Researcher: How does a small helical protein hold on to a surface that mixes greasy side chains with charged ones? Burying the first is favourable, but burying the second without a partner is costly. The target is a BLUF domain-containing protein from Alphaproteobacteria, and the binder is an 89-residue minibinder.

Target: MRTKRTSLVNLIYFSRLSLAADAPTRARQVSEIAKHAQKKNEFAVITSFLILEGNFAVQIIEGERLSVNETFQRIAADARHRDVKIVEWREIIKRAFVTSFTTGIRGGTTEAHFSKAGLLPMLQRGTPKASTIHNLATTLQHDTMSKQGIDHLFG

Starting binder: SEKEAKKAIKEYLEKRFDKLIEKMGLDPDDEDDYKKEIEKLVDDEYKEAKKFAKKTKNPELKKGMTKTLKNPRNLKSIFAVLFEQRAQQ

This is the structural model for those sequences.
Amino acid sequence: MRTKRTSLVNLIYFSRLSLAADAPTRARQVSEIAKHAQKKNEFAVITSFLILEGNFAVQIIEGERLSVNETFQRIAADARHRDVKIVEWREIIKRAFVTSFTTGIRGGTTEAHFSKAGLLPMLQRGTPKASTIHNLATTLQHDTMSKQGIDHLFG
Amino acid sequence: SEKEAKKAIKEYLEKRFDKLIEKMGLDPDDEDDYKKEIEKLVDDEYKEAKKFAKKTKNPELKKGMTKTLKNPRNLKSIFAVLFEQRAQQ
């Protein structure tokens, strides 16, 4: 079918995200971000996962090299993101994430996953580990897919 | 309906062919092969999911799976990733 391998890239960054302190308003802001990002990422053939913990946003973005770079440039220019730092950039063979945009937010049923990962202290020190971010994000994705009954559809 | 959901997913994947050429380096000459592989992928995965739904004893999981199979919005992206991975093997 295809004679050459496409260069997929995995980019992990974190930033301080300016969202409202009021929980209902914050939820609407996240929903609006998700809808907008889903559409843009779908057309760019980007898969991604956004972790929200405290005032930090941590995102994993996967896709073709130029598409990932263009997507990151738009994120870095977004006024809601401050102090954007790249944690990891690497070529990959296989995507780890299956949606154009999904969020994992600390609280409620996710609290145990976030507590076990210990990501927040790393973010506060400015030195989050790529492996911690990846493992937390894939755990949250799998948990969400399992609750919807779709994890077993493609295994 | 399930029939409509499968059709929508197949059409979505077929329309993405131009983007896969542009962004992922797929060969435009392989279009007919892609269409055949899309058809098989969607049909096979729905068949396996229906078998799993019939065997599960958890009524809430069975209800959730049945609802998901009829709503292509939640499946389009997952099928796109599965198809892309098979096409690059």

Modeller: Nothing here is measured; all structures and effects on binding are computed. Initially, binder helix 1 meets target E42 and V45, helix 3 lies against target G149 and I150, and helix 4 covers target K94, R95 and V98. Each step is compared with the baseline, the best design so far.

Researcher: Binder F52 in helix 2 grazes target H152. Is the F52Y variant a poorer binder?

Modeller: No, it is predicted to be about equivalent. Tyrosine makes the same glancing contact, so its hydroxyl probably adds little.

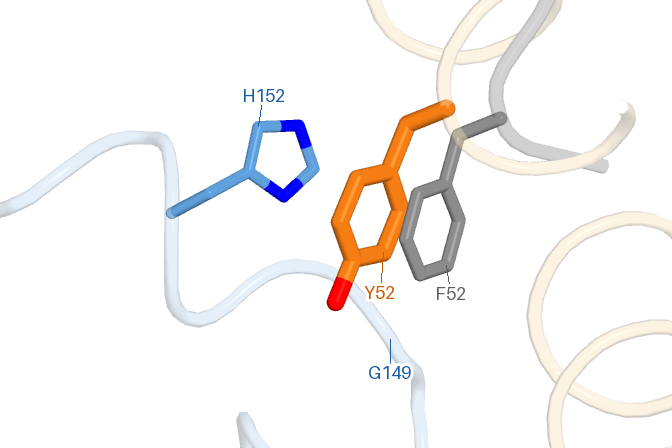
F52Y near target G149 and H152, with the old side chain gray, the new one orange and target residues blue. Here and below, any dashes link polar atoms that lie close in one sampled model; some don't hold up in repeat predictions, and the text doesn't count them.

Researcher: Binder E45 in helix 2 brushes target L153, while L69 in helix 3 has no lasting target contact. What happens with E45Q and L69E?

Modeller: Predicted binding deteriorates sharply, and no reliable pose emerges. Either substitution could be responsible, although charge at 69 might disturb the binder's own packing.

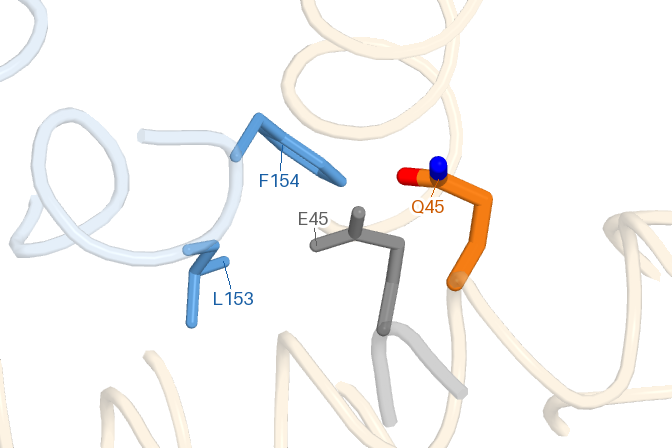
E45Q overlaid on the earlier pose, near target L153 and F154.

Researcher: Also in helix 2, binder Y34 rests on target M1. Would Y34L with F52D, beside target H152, destabilise the complex?

Modeller: Yes, it is likely destabilised severely, with no convincing arrangement left. Two aromatic rings go at once, and aspartate may be repelled by target D151, but these effects cannot be separated.

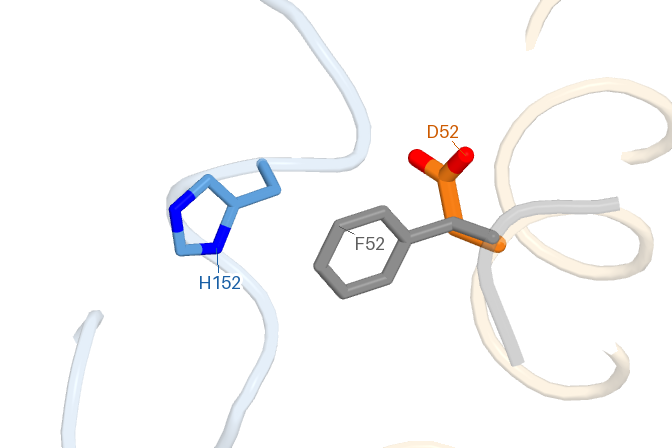
F52D overlaid on the earlier pose, near target H152.

Researcher: Characterise the outcome of E45G alone, at that light contact with target L153.

Modeller: Essentially unchanged binding is predicted. Glycine still skims L153. Elsewhere, binder K23 gains a salt bridge to target E64, while binder M24 loses target T6 and V45. The glutamate seems dispensable in this design.

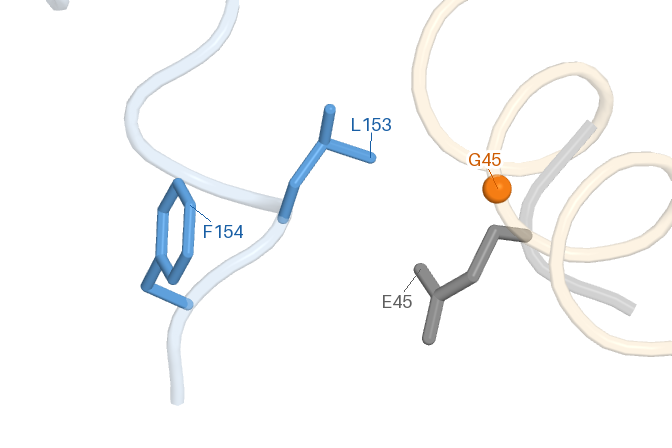
E45G near target L153 and F154.

Researcher: Binder A87 in helix 4 just reaches target M1 and R2. With A87I, is there gain, loss or no real change?

Modeller: No real change is expected. Isoleucine leans on target T3, with a backbone hydrogen bond, but contacts near a chain end may be too mobile to matter.

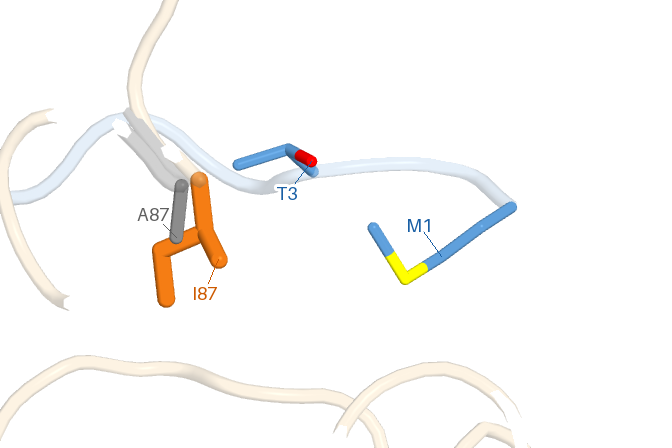
A87I near target M1 and T3.

Researcher: Binder L82 in helix 4 lightly touches target F154. In what direction would L82V move binding?

Modeller: Predicted binding stays put. Valine keeps that touch, and binder I78 picks up target I150 as M24 loses some contacts. A smaller hydrophobic residue apparently suffices.

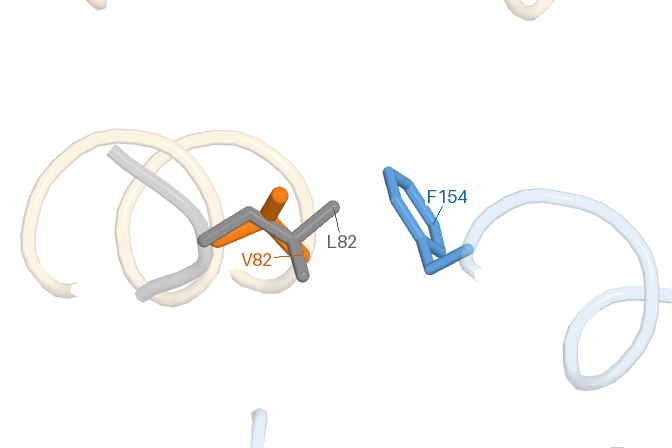
L82V near target F154.

Researcher: Binder K23 in helix 1 lies on target V45, and Q85 in helix 4 on target K94. Is the K23Y, Q85T variant a poorer binder?

Modeller: Yes, far poorer in the prediction, with no dependable placement. Tyrosine may crowd its site, or threonine may fall short of K94; neither is tested alone.

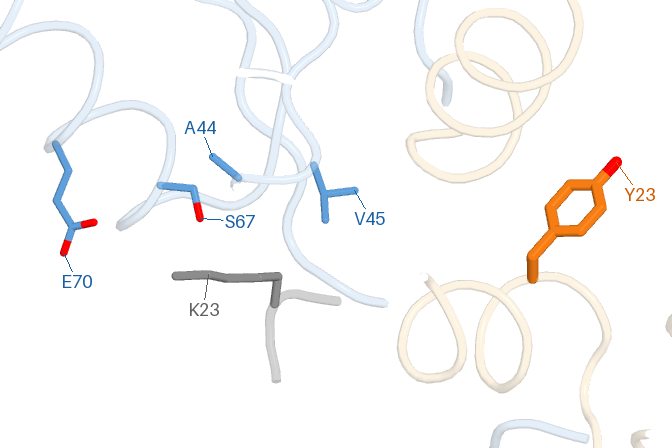
K23Y overlaid on the earlier pose, near target A44, V45, S67 and E70.

Researcher: What happens with L69G and A87V, changing the leucine that lacks steady target contact and the alanine by target M1 and R2?

Modeller: Binding probably deteriorates greatly, and the pose becomes uncertain. Since isoleucine is tolerated at 87, suspicion falls on glycine at 69, which removes bulk and tends to loosen helices.

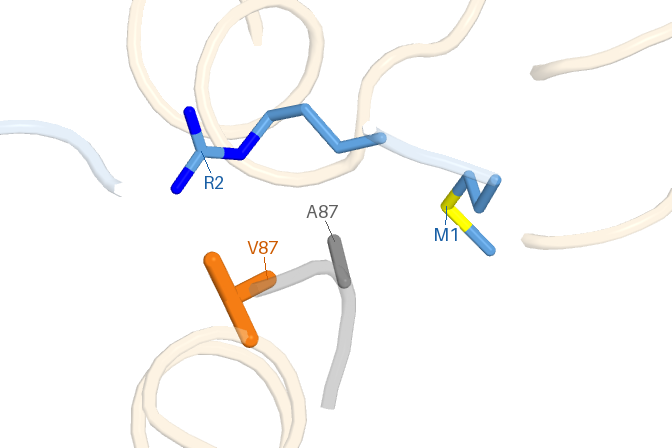
A87V overlaid on the earlier pose, near target M1 and R2.

Researcher: Would L69R by itself, at that same helix 3 position, destabilise the complex?

Modeller: Yes, the predicted loss is large, with no trustworthy pose. Target contacts do not explain it. Variants carrying glutamate, glycine or arginine here all fare badly, suggesting that leucine supports the binder's fold.

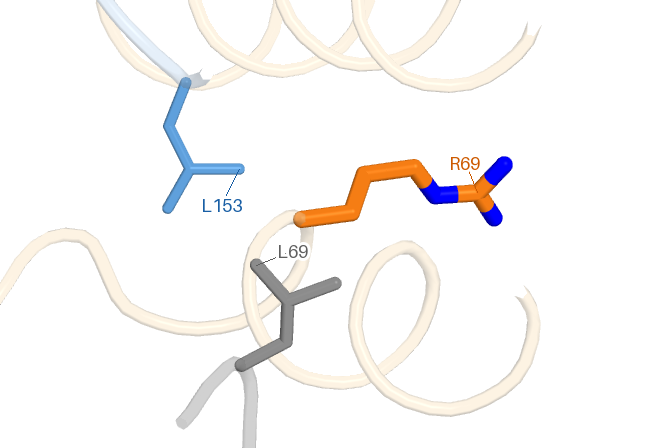
L69R overlaid on the earlier pose, near target L153.

Researcher: In helix 4, binder V81 sits against target R95 and V98, and Q88 grazes target R2, T6 and L8. Characterise V81A with Q88E.

Modeller: Badly impaired binding is predicted, without a settled pose. Alanine could leave a cavity, though the new charge at 88 may also contribute.

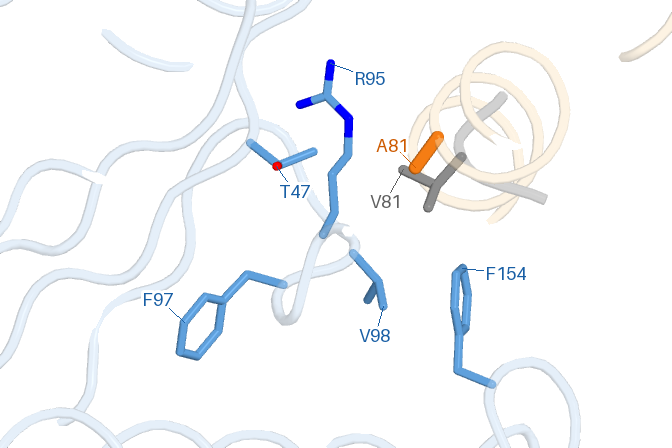
V81A among target T47, R95, F97, V98 and F154.

Researcher: At those same contacts, do V81I and Q88K bring gain, loss or no real change?

Modeller: A large predicted loss, again with no clear placement. Position 81 may fit valine closely, or 88 may reject either charge. Both readings fit both pairs.

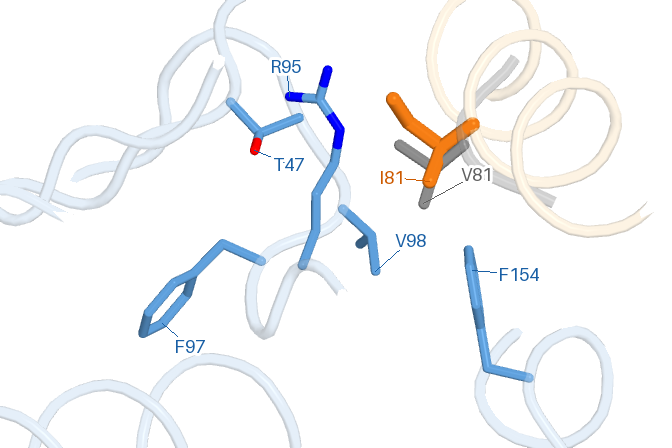
V81I among target T47, R95, F97, V98 and F154.

Researcher: Binder G64 in helix 3 brushes target Q148. Which way would G64A move binding?

Modeller: Upward in the prediction, so G64A enters the baseline. Alanine lightly meets target K147, Q148 and G149. With contacts so faint, the benefit may come from a steadier helix.

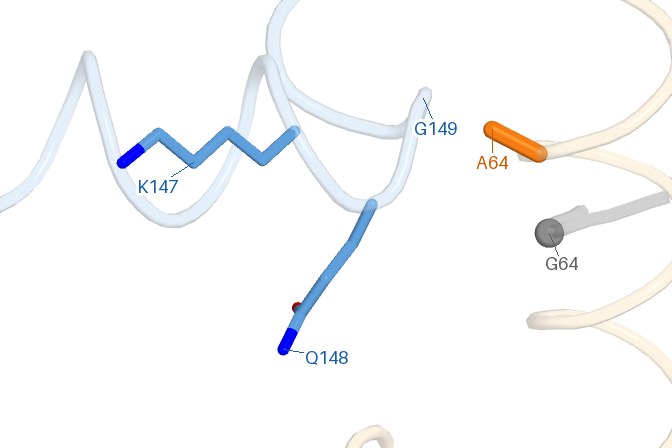
G64A near target K147, Q148 and G149.

Researcher: Beside that target stretch we now have binder A64, while I78 in helix 4 nestles against target V98 and F154. Is the A64T, I78F variant a poorer binder?

Modeller: Yes, it is predicted to be much poorer, and its position is unresolved. Branched threonine suits helices less well, and phenylalanine may overfill the space at 78. Either could account for it.

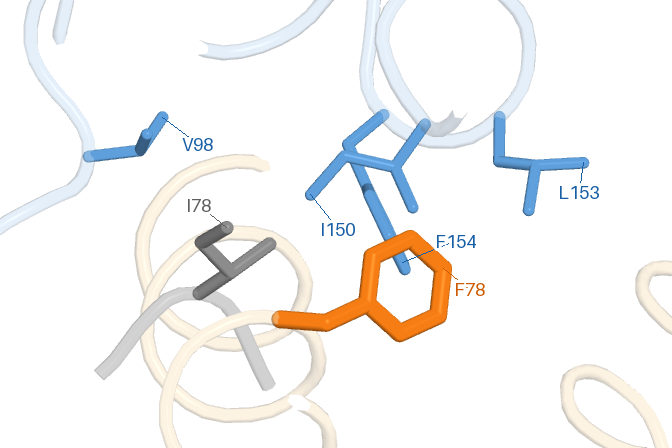
I78F overlaid on the earlier pose, among target V98, I150, L153 and F154.

Researcher: In this baseline, binder F52 rests on target H152, and F83 in helix 4 on target M1. What happens with F52K and F83L?

Modeller: Binding probably improves, and both are carried forward. K52 forms a salt bridge with target D151, and both hydrogen-bonds to and lies along H152. L83 lets go of the target, while binder E45 and I78 settle against target L153. Lysine's charge pairing is a plausible cause, but it is not isolated.

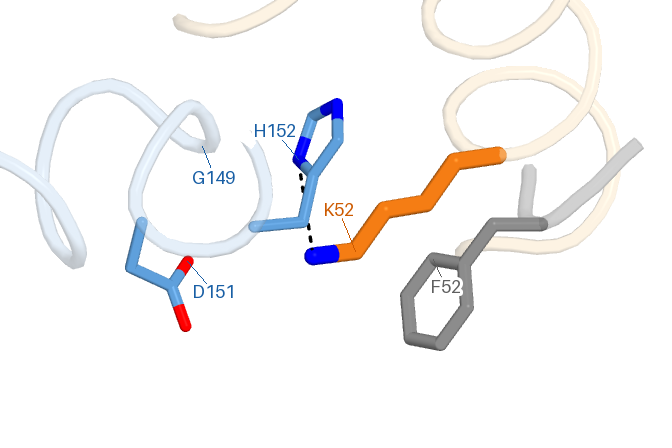
F52K near target G149, D151 and H152.

Researcher: In helix 4, binder N74 skims target Q148, and Q88 now skims target T3, L8 and I93. Would N74L with Q88L destabilise the complex?

Modeller: No, it is likely stabilised greatly, and both join the baseline. L74 packs against target I150, whereas L88 only grazes target T6. Binder T68 shifts its hydrogen bond from the backbone of target Q148 to the side chain, and binder Y12 bonds to target E42. Covering greasy I150 may drive the gain, though the credit belongs to the pair.

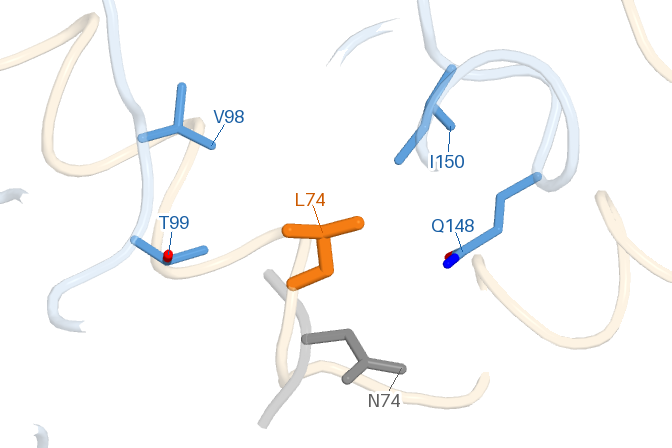
N74L near target V98, T99, Q148 and I150.

Researcher: Binder A64 brushes target K147 and Q148, and L82 now presses on target F154. Characterise A64I with L82E.

Modeller: Strongly impaired binding is predicted. The pose shifts, I64 just reaches Q148, and E82 loses steady target contact. Binder K19 and K23 also leave target F43, A44 and V45. A carboxylate probably suits F154 poorly, but branching at 64 may hurt too.

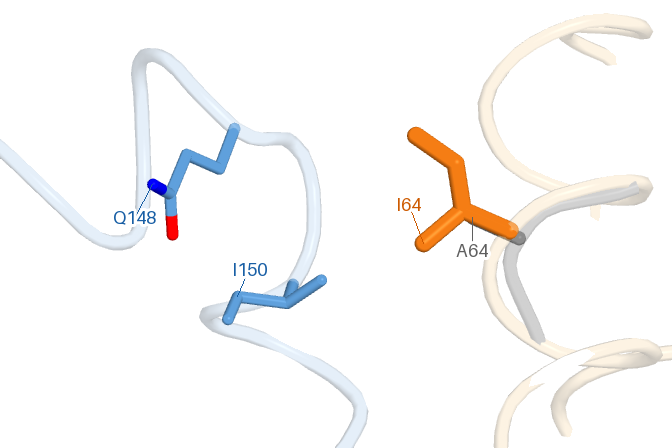
A64I near target Q148 and I150, with the old binder overlaid on the new pose.

Researcher: Binder R16 in helix 1 now makes a salt bridge with target E42. Does R16D bring gain, loss or no real change?

Modeller: A predicted loss. Aspartate holds no steady target contact, binder Y12 switches to the backbone of E42, and binder M24 loses target T6. A new hydrogen bond from binder K23 to target S67 apparently cannot replace the charge pair.

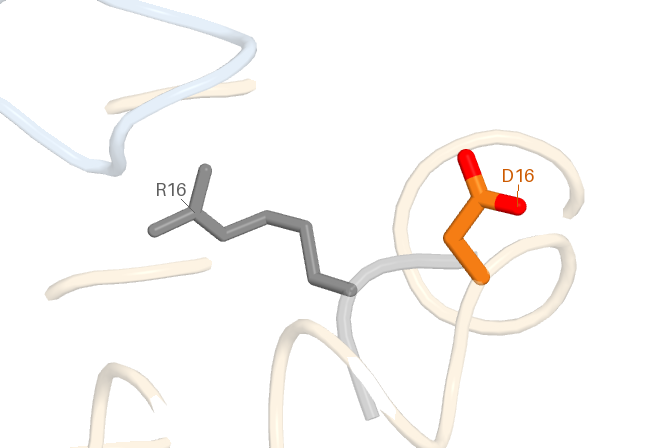
R16D with the old binder overlaid on the new pose, and no target residue close enough to draw.

Researcher: In what direction would R16A, at the same bridge to target E42, move binding?

Modeller: Downward, by prediction. The pose shifts, alanine only brushes target V45, and binder K23 trades target A44 and V45 for E64 and S67. Since a neutral residue also suffers, losing the bridge probably matters even without charge repulsion.

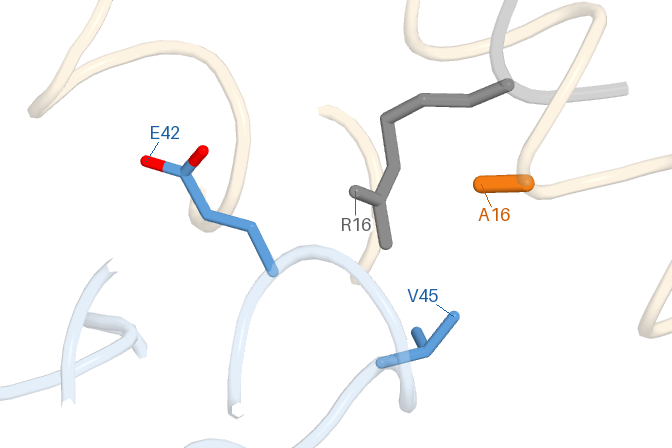
R16A near target E42 and V45.

Researcher: Which design comes out best overall?

Modeller: The one carrying F52K, G64A, N74L, F83L and Q88L. It is predicted to bind far better than the start, with a confidently modelled interface.

Final binder: SEKEAKKAIKEYLEKRFDKLIEKMGLDPDDEDDYKKEIEKLVDDEYKEAKKKAKKTKNPELKKAMTKTLKNPRLLKSIFAVLLEQRALQ

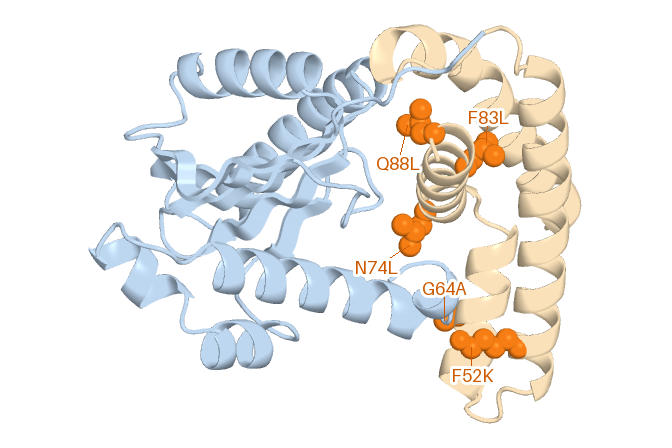
The whole final complex, with the target pale blue, the binder pale orange and side chains that differ from the start as orange spheres.

Researcher: What does this target want from a binder?

Modeller: The predictions favour a hydrophobic centre with paired charges around it. Binder L74, L75, I78, V81 and L82 cover target V98, I150, L153 and F154, suggesting that aliphatic side chains suit this patch. Binder M24 covers target T6, L8 and V45.

Around these, the predictions favour arginine at binder 16 for target E42, alongside the hydrogen bond from binder Y12. The best design also pairs binder K52 with target D151, E84 with target R95, and T68 with target Q148. Alanine is favoured at binder 64, and leucine at 69 despite its lack of steady target contact.

The clearest things to avoid are arginine at 69 and loss of the arginine at 16. Evidence from paired substitutions also cautions against resizing 81, an aromatic ring at 78, branching at 64, acid at 52 or 82, charge at 88, and changing 23 and 85 together.